Interviewer: What chemical problem does this site pose?

Designer: The target is the chemotaxis protein CheW from a Deltaproteobacteria bacterium. The site mixes hydrophobic side chains with charged ones across strands, helices and loops, and a 92-residue minibinder has to accommodate both. All structures and binding changes here are computed predictions, with nothing measured in the lab.

Interviewer: The target sequence is: MASPWLRFKIGDSACAIPLHAVVEVTSAGTPRLIPLVPLRVGGILNVRGEPLPVVNGGVVLSDQPSDIHRHVIVLEHEHARIGILVGHVSRIERTMPSTPADDDAAMSCAHVRWVTDGDERLGLVDPEALFQRATELLTEQRPLMGEEPCQSVF

The starting binder is: SEEKRKAMKSLFFTGVKLYWGYEQSERKYFKAKKRGASKEEIERYRRIGKRYFKLLLRAESIMARIKNGEDFDFKKETREAVRQYKEFKKEI

What happens to predicted affinity when G to Y at position 15 is introduced into the binder?

Designer: It rises sharply. G15, in the binder's first helix, has no lasting target contact, whereas tyrosine lies against the target's loop residues I34 and L36. The binder's F12, F13 and E60 also gain contacts with target V37, I82 and L36, respectively. The ring probably fills empty space beside a hydrophobic loop. This mutant becomes the running best.

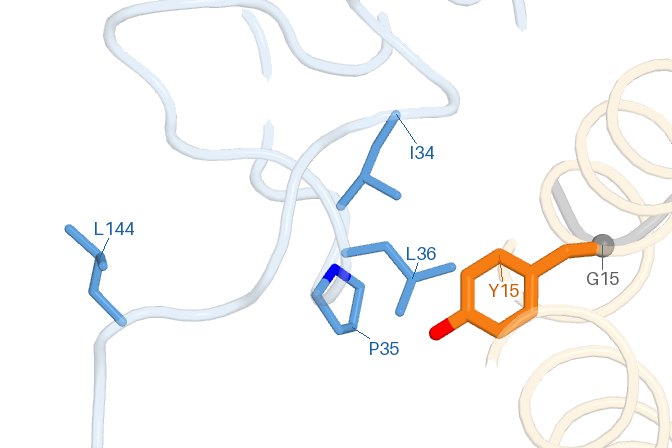
G to Y at position 15 near target I34, P35 and L36, with the old side chain gray, the new one orange and target residues blue. Here and below, any dashes link polar atoms that lie close in one sampled model; the text goes by what most predictions agree on, which may be fewer bonds.

Interviewer: In which direction does K to F at position 50 push binding?

Designer: Downward, in the prediction, so we keep lysine. Both side chains reach from the second helix to V153 in the target's tail. The ring gains no new partner, and the contacts don't explain the loss.

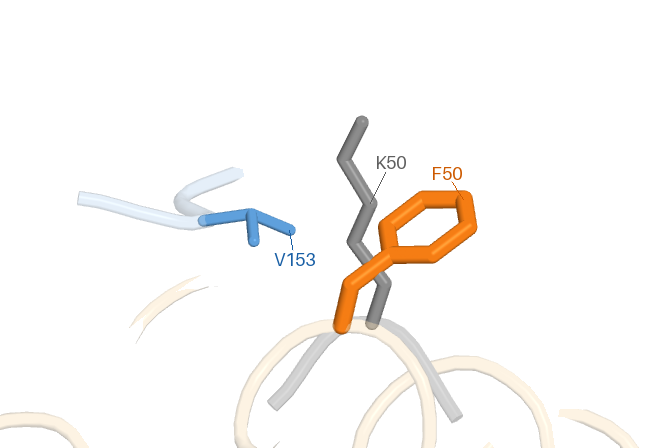
K to F at position 50, with target V153.

Interviewer: Do E to D at position 26 and F to L at position 53 together strengthen or weaken the complex?

Designer: They are predicted to weaken it, and both are dropped. The binder's E26 touches target F154, and its F53 touches target Q151 and V153. Neither smaller replacement holds a contact, and the binder's Y22 and R46 lose hydrogen bonds to the tail's backbone. Shorter reach is a plausible cause, but I can't divide the blame.

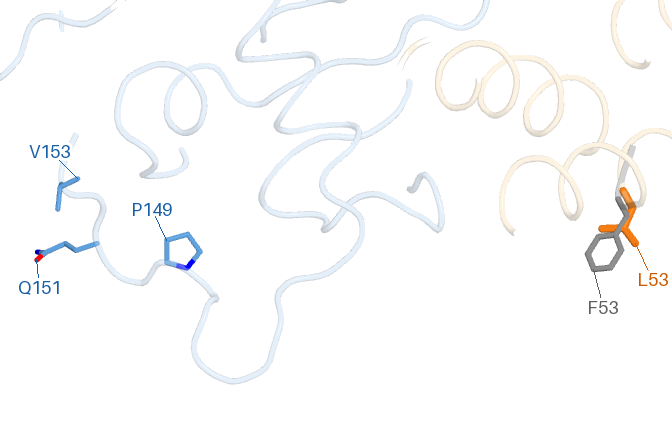
F to L at position 53, with target P149, Q151 and V153.

Interviewer: Might W to L at position 20 make this a weaker binder?

Designer: Yes, far weaker by prediction, so tryptophan stays. It rests on the target's strand residues I44, N46 and P51. With leucine the binder has no reliable modelled placement, so I can't describe new contacts. A branched side chain may be a poor substitute for a broad, flat ring here.

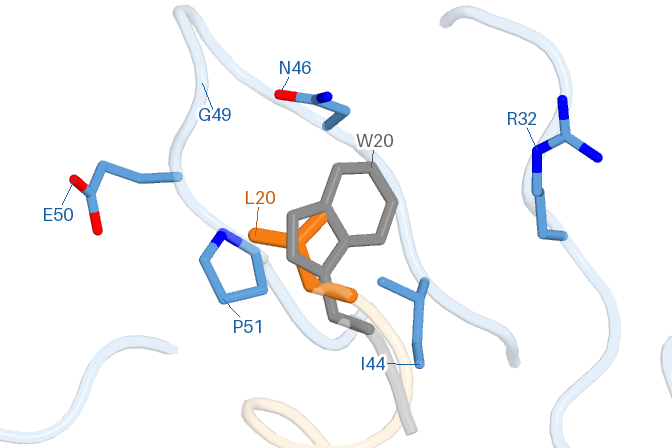
W to L at position 20, with target I44, N46 and P51.

Interviewer: What happens to affinity with W to F at position 20 plus F to R at position 53?

Designer: Predicted affinity rises, making this the running best. The binder's F20 keeps the tryptophan's partners and adds target G49 and E50. Its R53 only grazes target S152 and F154. The binder's Y29 and F30 pick up target V153, while Y22 and R46 lose their backbone hydrogen bonds. The smaller ring may sit more snugly, but neither substitution can take the credit alone.

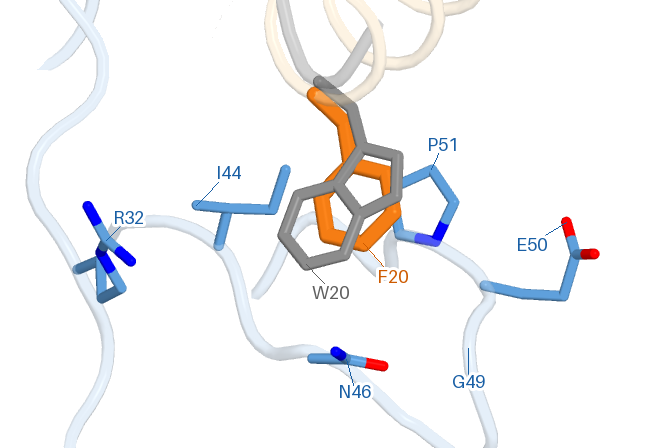
W to F at position 20, with target I44, N46, G49, E50 and P51.

Interviewer: Which way does F to E at position 20 push binding?

Designer: Downward, the model says, so F20 remains. Glutamate forms a salt bridge with target R32 and a hydrogen bond with N46, and still touches P51, but gives up I44, G49 and E50. Those polar bonds apparently can't replace a ring. They may explain why glutamate costs less than leucine did, although the two start from different binders.

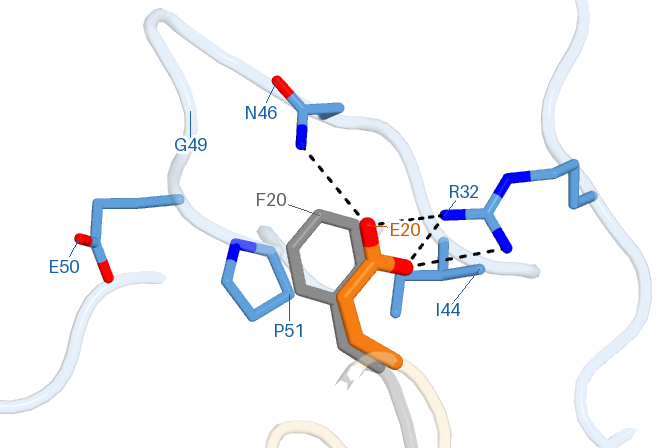
F to E at position 20, with target R32, I44, N46 and P51.

Interviewer: Do R to M at position 46 and K to T at position 67 strengthen or weaken the complex?

Designer: Neither, as predicted, and the running best stands. Methionine touches target F154 just as arginine does. The binder's K67 hydrogen-bonds to the backbone of target T139 and Q141, whereas threonine merely brushes Q141. Those bonds look dispensable, unless the substitutions offset each other.

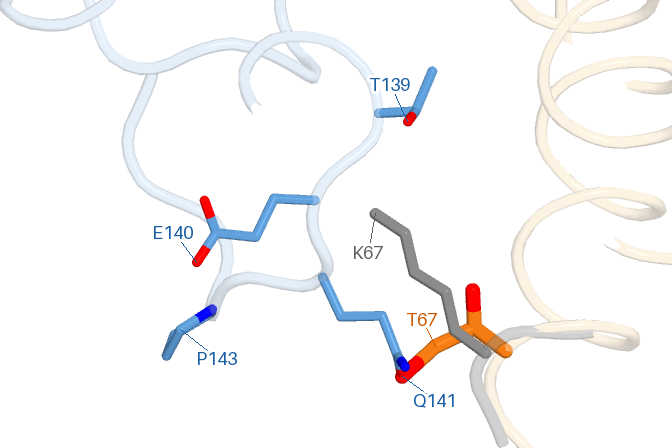
K to T at position 67, with target T139 and Q141.

Interviewer: Could you tell me whether F to L at position 12 makes a weaker binder?

Designer: Yes, a much weaker one in the prediction, so we keep F12. Its ring spans the target's loop residue V37 and helix residues L138 and T139. Leucine keeps the helix contacts and adds T135, but misses V37. The binder's F13 also loses target I82, and its F20 loses G49 and E50. I infer that the ring helps seat the whole first helix.

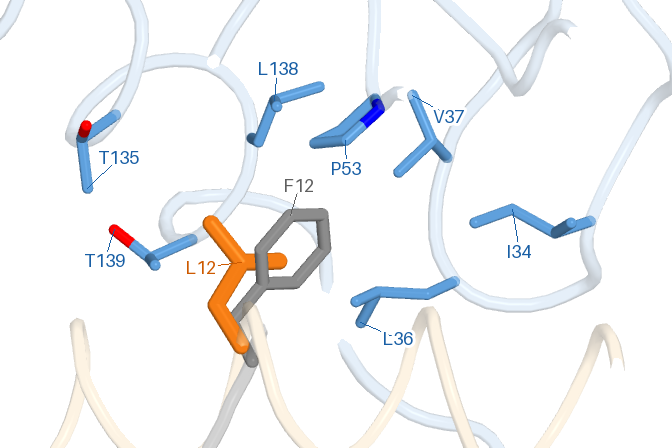
F to L at position 12, with target V37, T135, L138 and T139.

Interviewer: What does R to K at position 46 do to affinity?

Designer: Predicted affinity holds steady, and we retain arginine. Both lie against target F154, as methionine did, so a long, flexible side chain seems sufficient.

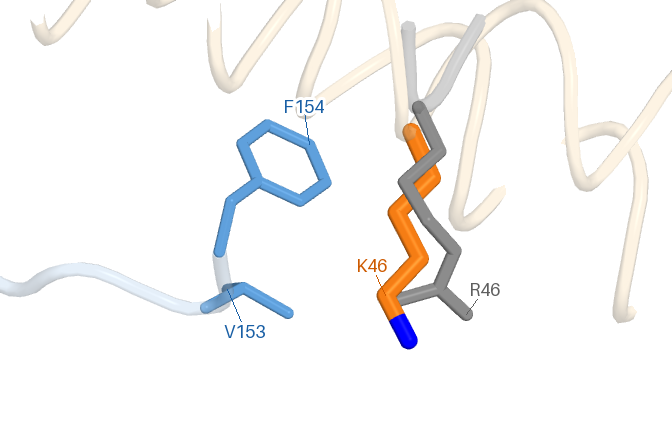
R to K at position 46, with target V153 and F154.

Interviewer: Where does Y to E at position 15 push binding?

Designer: Steeply downward, as modelled, so Y15 stays. Glutamate trades contact with target L36 for a salt bridge with R142. The binder's F12, F13 and F20 lose target V37, I82 and I44, respectively, and regained tail contacts don't compensate. As with glycine, the hydrophobic loop lacks a ring to rest against, which may loosen the neighbors too.

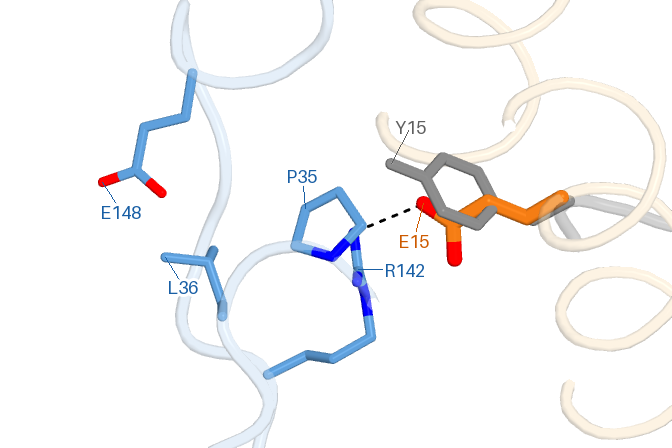
Y to E at position 15, with target L36 and R142.

Interviewer: Does E to K at position 26 strengthen or weaken the complex?

Designer: It is predicted to do neither, and isn't carried forward. Glutamate touches target V153 and F154, and lysine keeps F154 while nearby contacts reshuffle. Since aspartate lost touch in the earlier pair, length may matter more than charge.

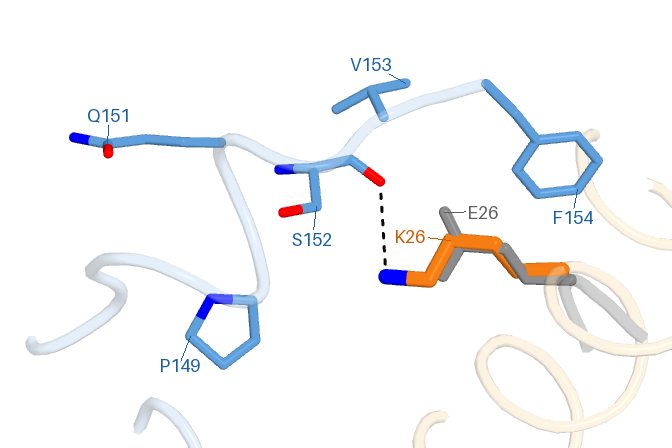
E to K at position 26, with target V153 and F154.

Interviewer: I wonder whether K to R at position 17 with L to R at position 57 makes a weaker binder.

Designer: Not weaker, just equivalent by prediction, so neither is kept. The binder's K17 only skims target P51, while R17 rests against it and forms a salt bridge with target E50. The binder's L57 has no stable partner, while R57 pairs with target E148. Such bridges may barely repay the cost of shedding water and immobilizing long side chains.

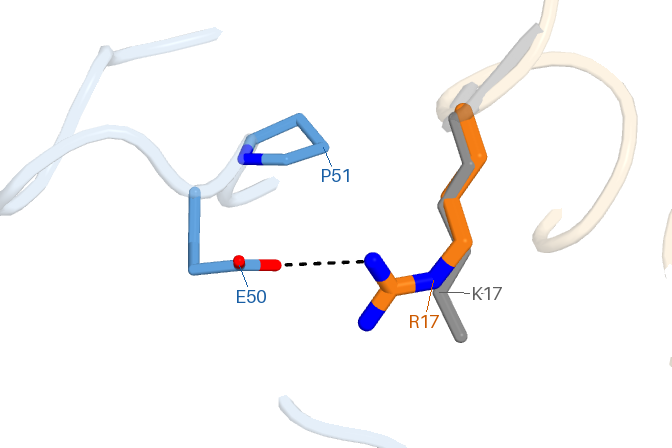
K to R at position 17, with target E50 and P51.

Interviewer: What happens to affinity with R to M at position 27 and K to N at position 67?

Designer: Predicted affinity falls, and the running best is unchanged. Methionine removes a positive charge near target R32 but makes no lasting contact. Asparagine replaces lysine's bonds to the target backbone with a hydrogen bond and contact to Q141 alone. The binder's Y29 and F30 also lose their hold on the tail. That may outweigh any relief of repulsion, though I can't single out either substitution.

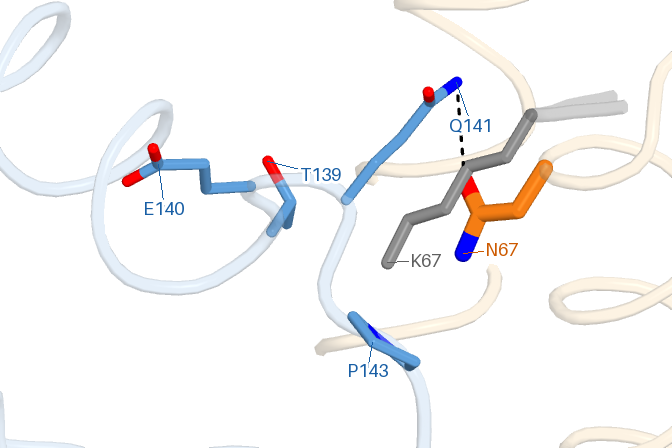
K to N at position 67, with target T139 and Q141.

Interviewer: In which direction do S to H at position 25 and E to K at position 60 push binding?

Designer: Nowhere; the prediction stays put, and we keep neither. Histidine loses serine's faint contact with target F154. Lysine keeps glutamate's contact with target L36, removes a like charge near E148 and hydrogen-bonds to the backbone of F154. The binder's L56 and L57 gain that target residue while Y29 and F30 lose the tail, which looks like an even exchange.

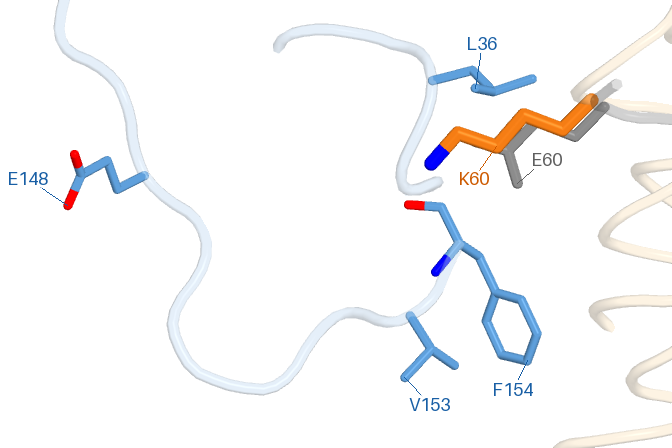
E to K at position 60, with target L36, E148 and F154.

Interviewer: Do F to L at position 13 and E to D at position 23 strengthen or weaken the complex?

Designer: They weaken the modelled complex, so both are dropped. The binder's F13 lies against target P53, A80 and I82, while leucine only grazes P53, A80 and R81. Aspartate preserves glutamate's salt bridge with target R32, and the binder's M63 loses target L36. I suspect the missing ring, but the pair doesn't isolate it.

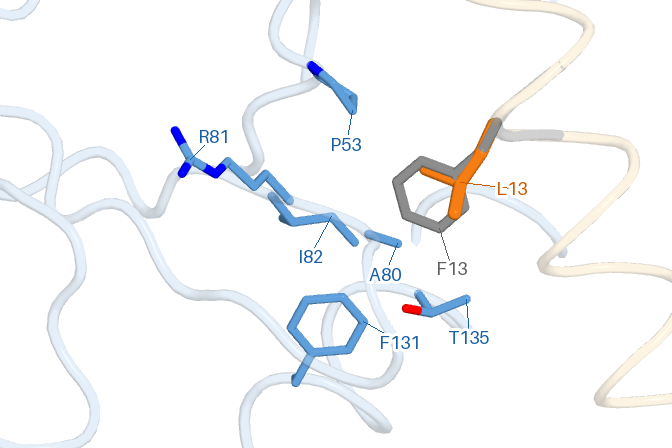
F to L at position 13, with target P53, A80, R81 and I82.

Interviewer: Which design comes out best overall?

Designer: The one with G to Y at position 15, W to F at position 20 and F to R at position 53. It is predicted to bind far better than the start, with a confidently modelled interface. Its sequence is: SEEKRKAMKSLFFTYVKLYFGYEQSERKYFKAKKRGASKEEIERYRRIGKRYRKLLLRAESIMARIKNGEDFDFKKETREAVRQYKEFKKEI

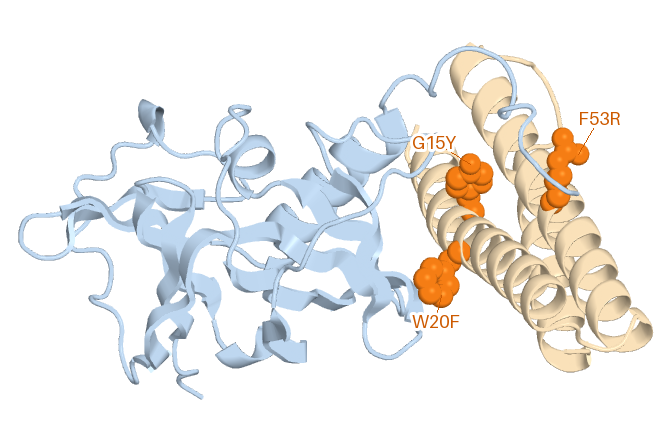
The final complex, with the target pale blue, the binder pale orange and side chains that differ from the start as orange spheres.

Interviewer: What does this target want from a binder?

Designer: The predictions favor aromatic rings along the binder's first helix: F12 between target V37 and L138, Y15 against L36, and F20 across I44, N46 and P51. F13, against target P53, A80 and I82, probably belongs with them. Around this core, the binder's V16 and Y19 add hydrophobic contact, while K9 and E23 pair with target E78 and R32.

Near the target's tail, the predictions tolerate different long side chains at binder positions 26 and 46, but disfavor phenylalanine at 50. They argue against replacing the core rings with leucine or glutamate, and give no sign that extra salt bridges alone improve binding.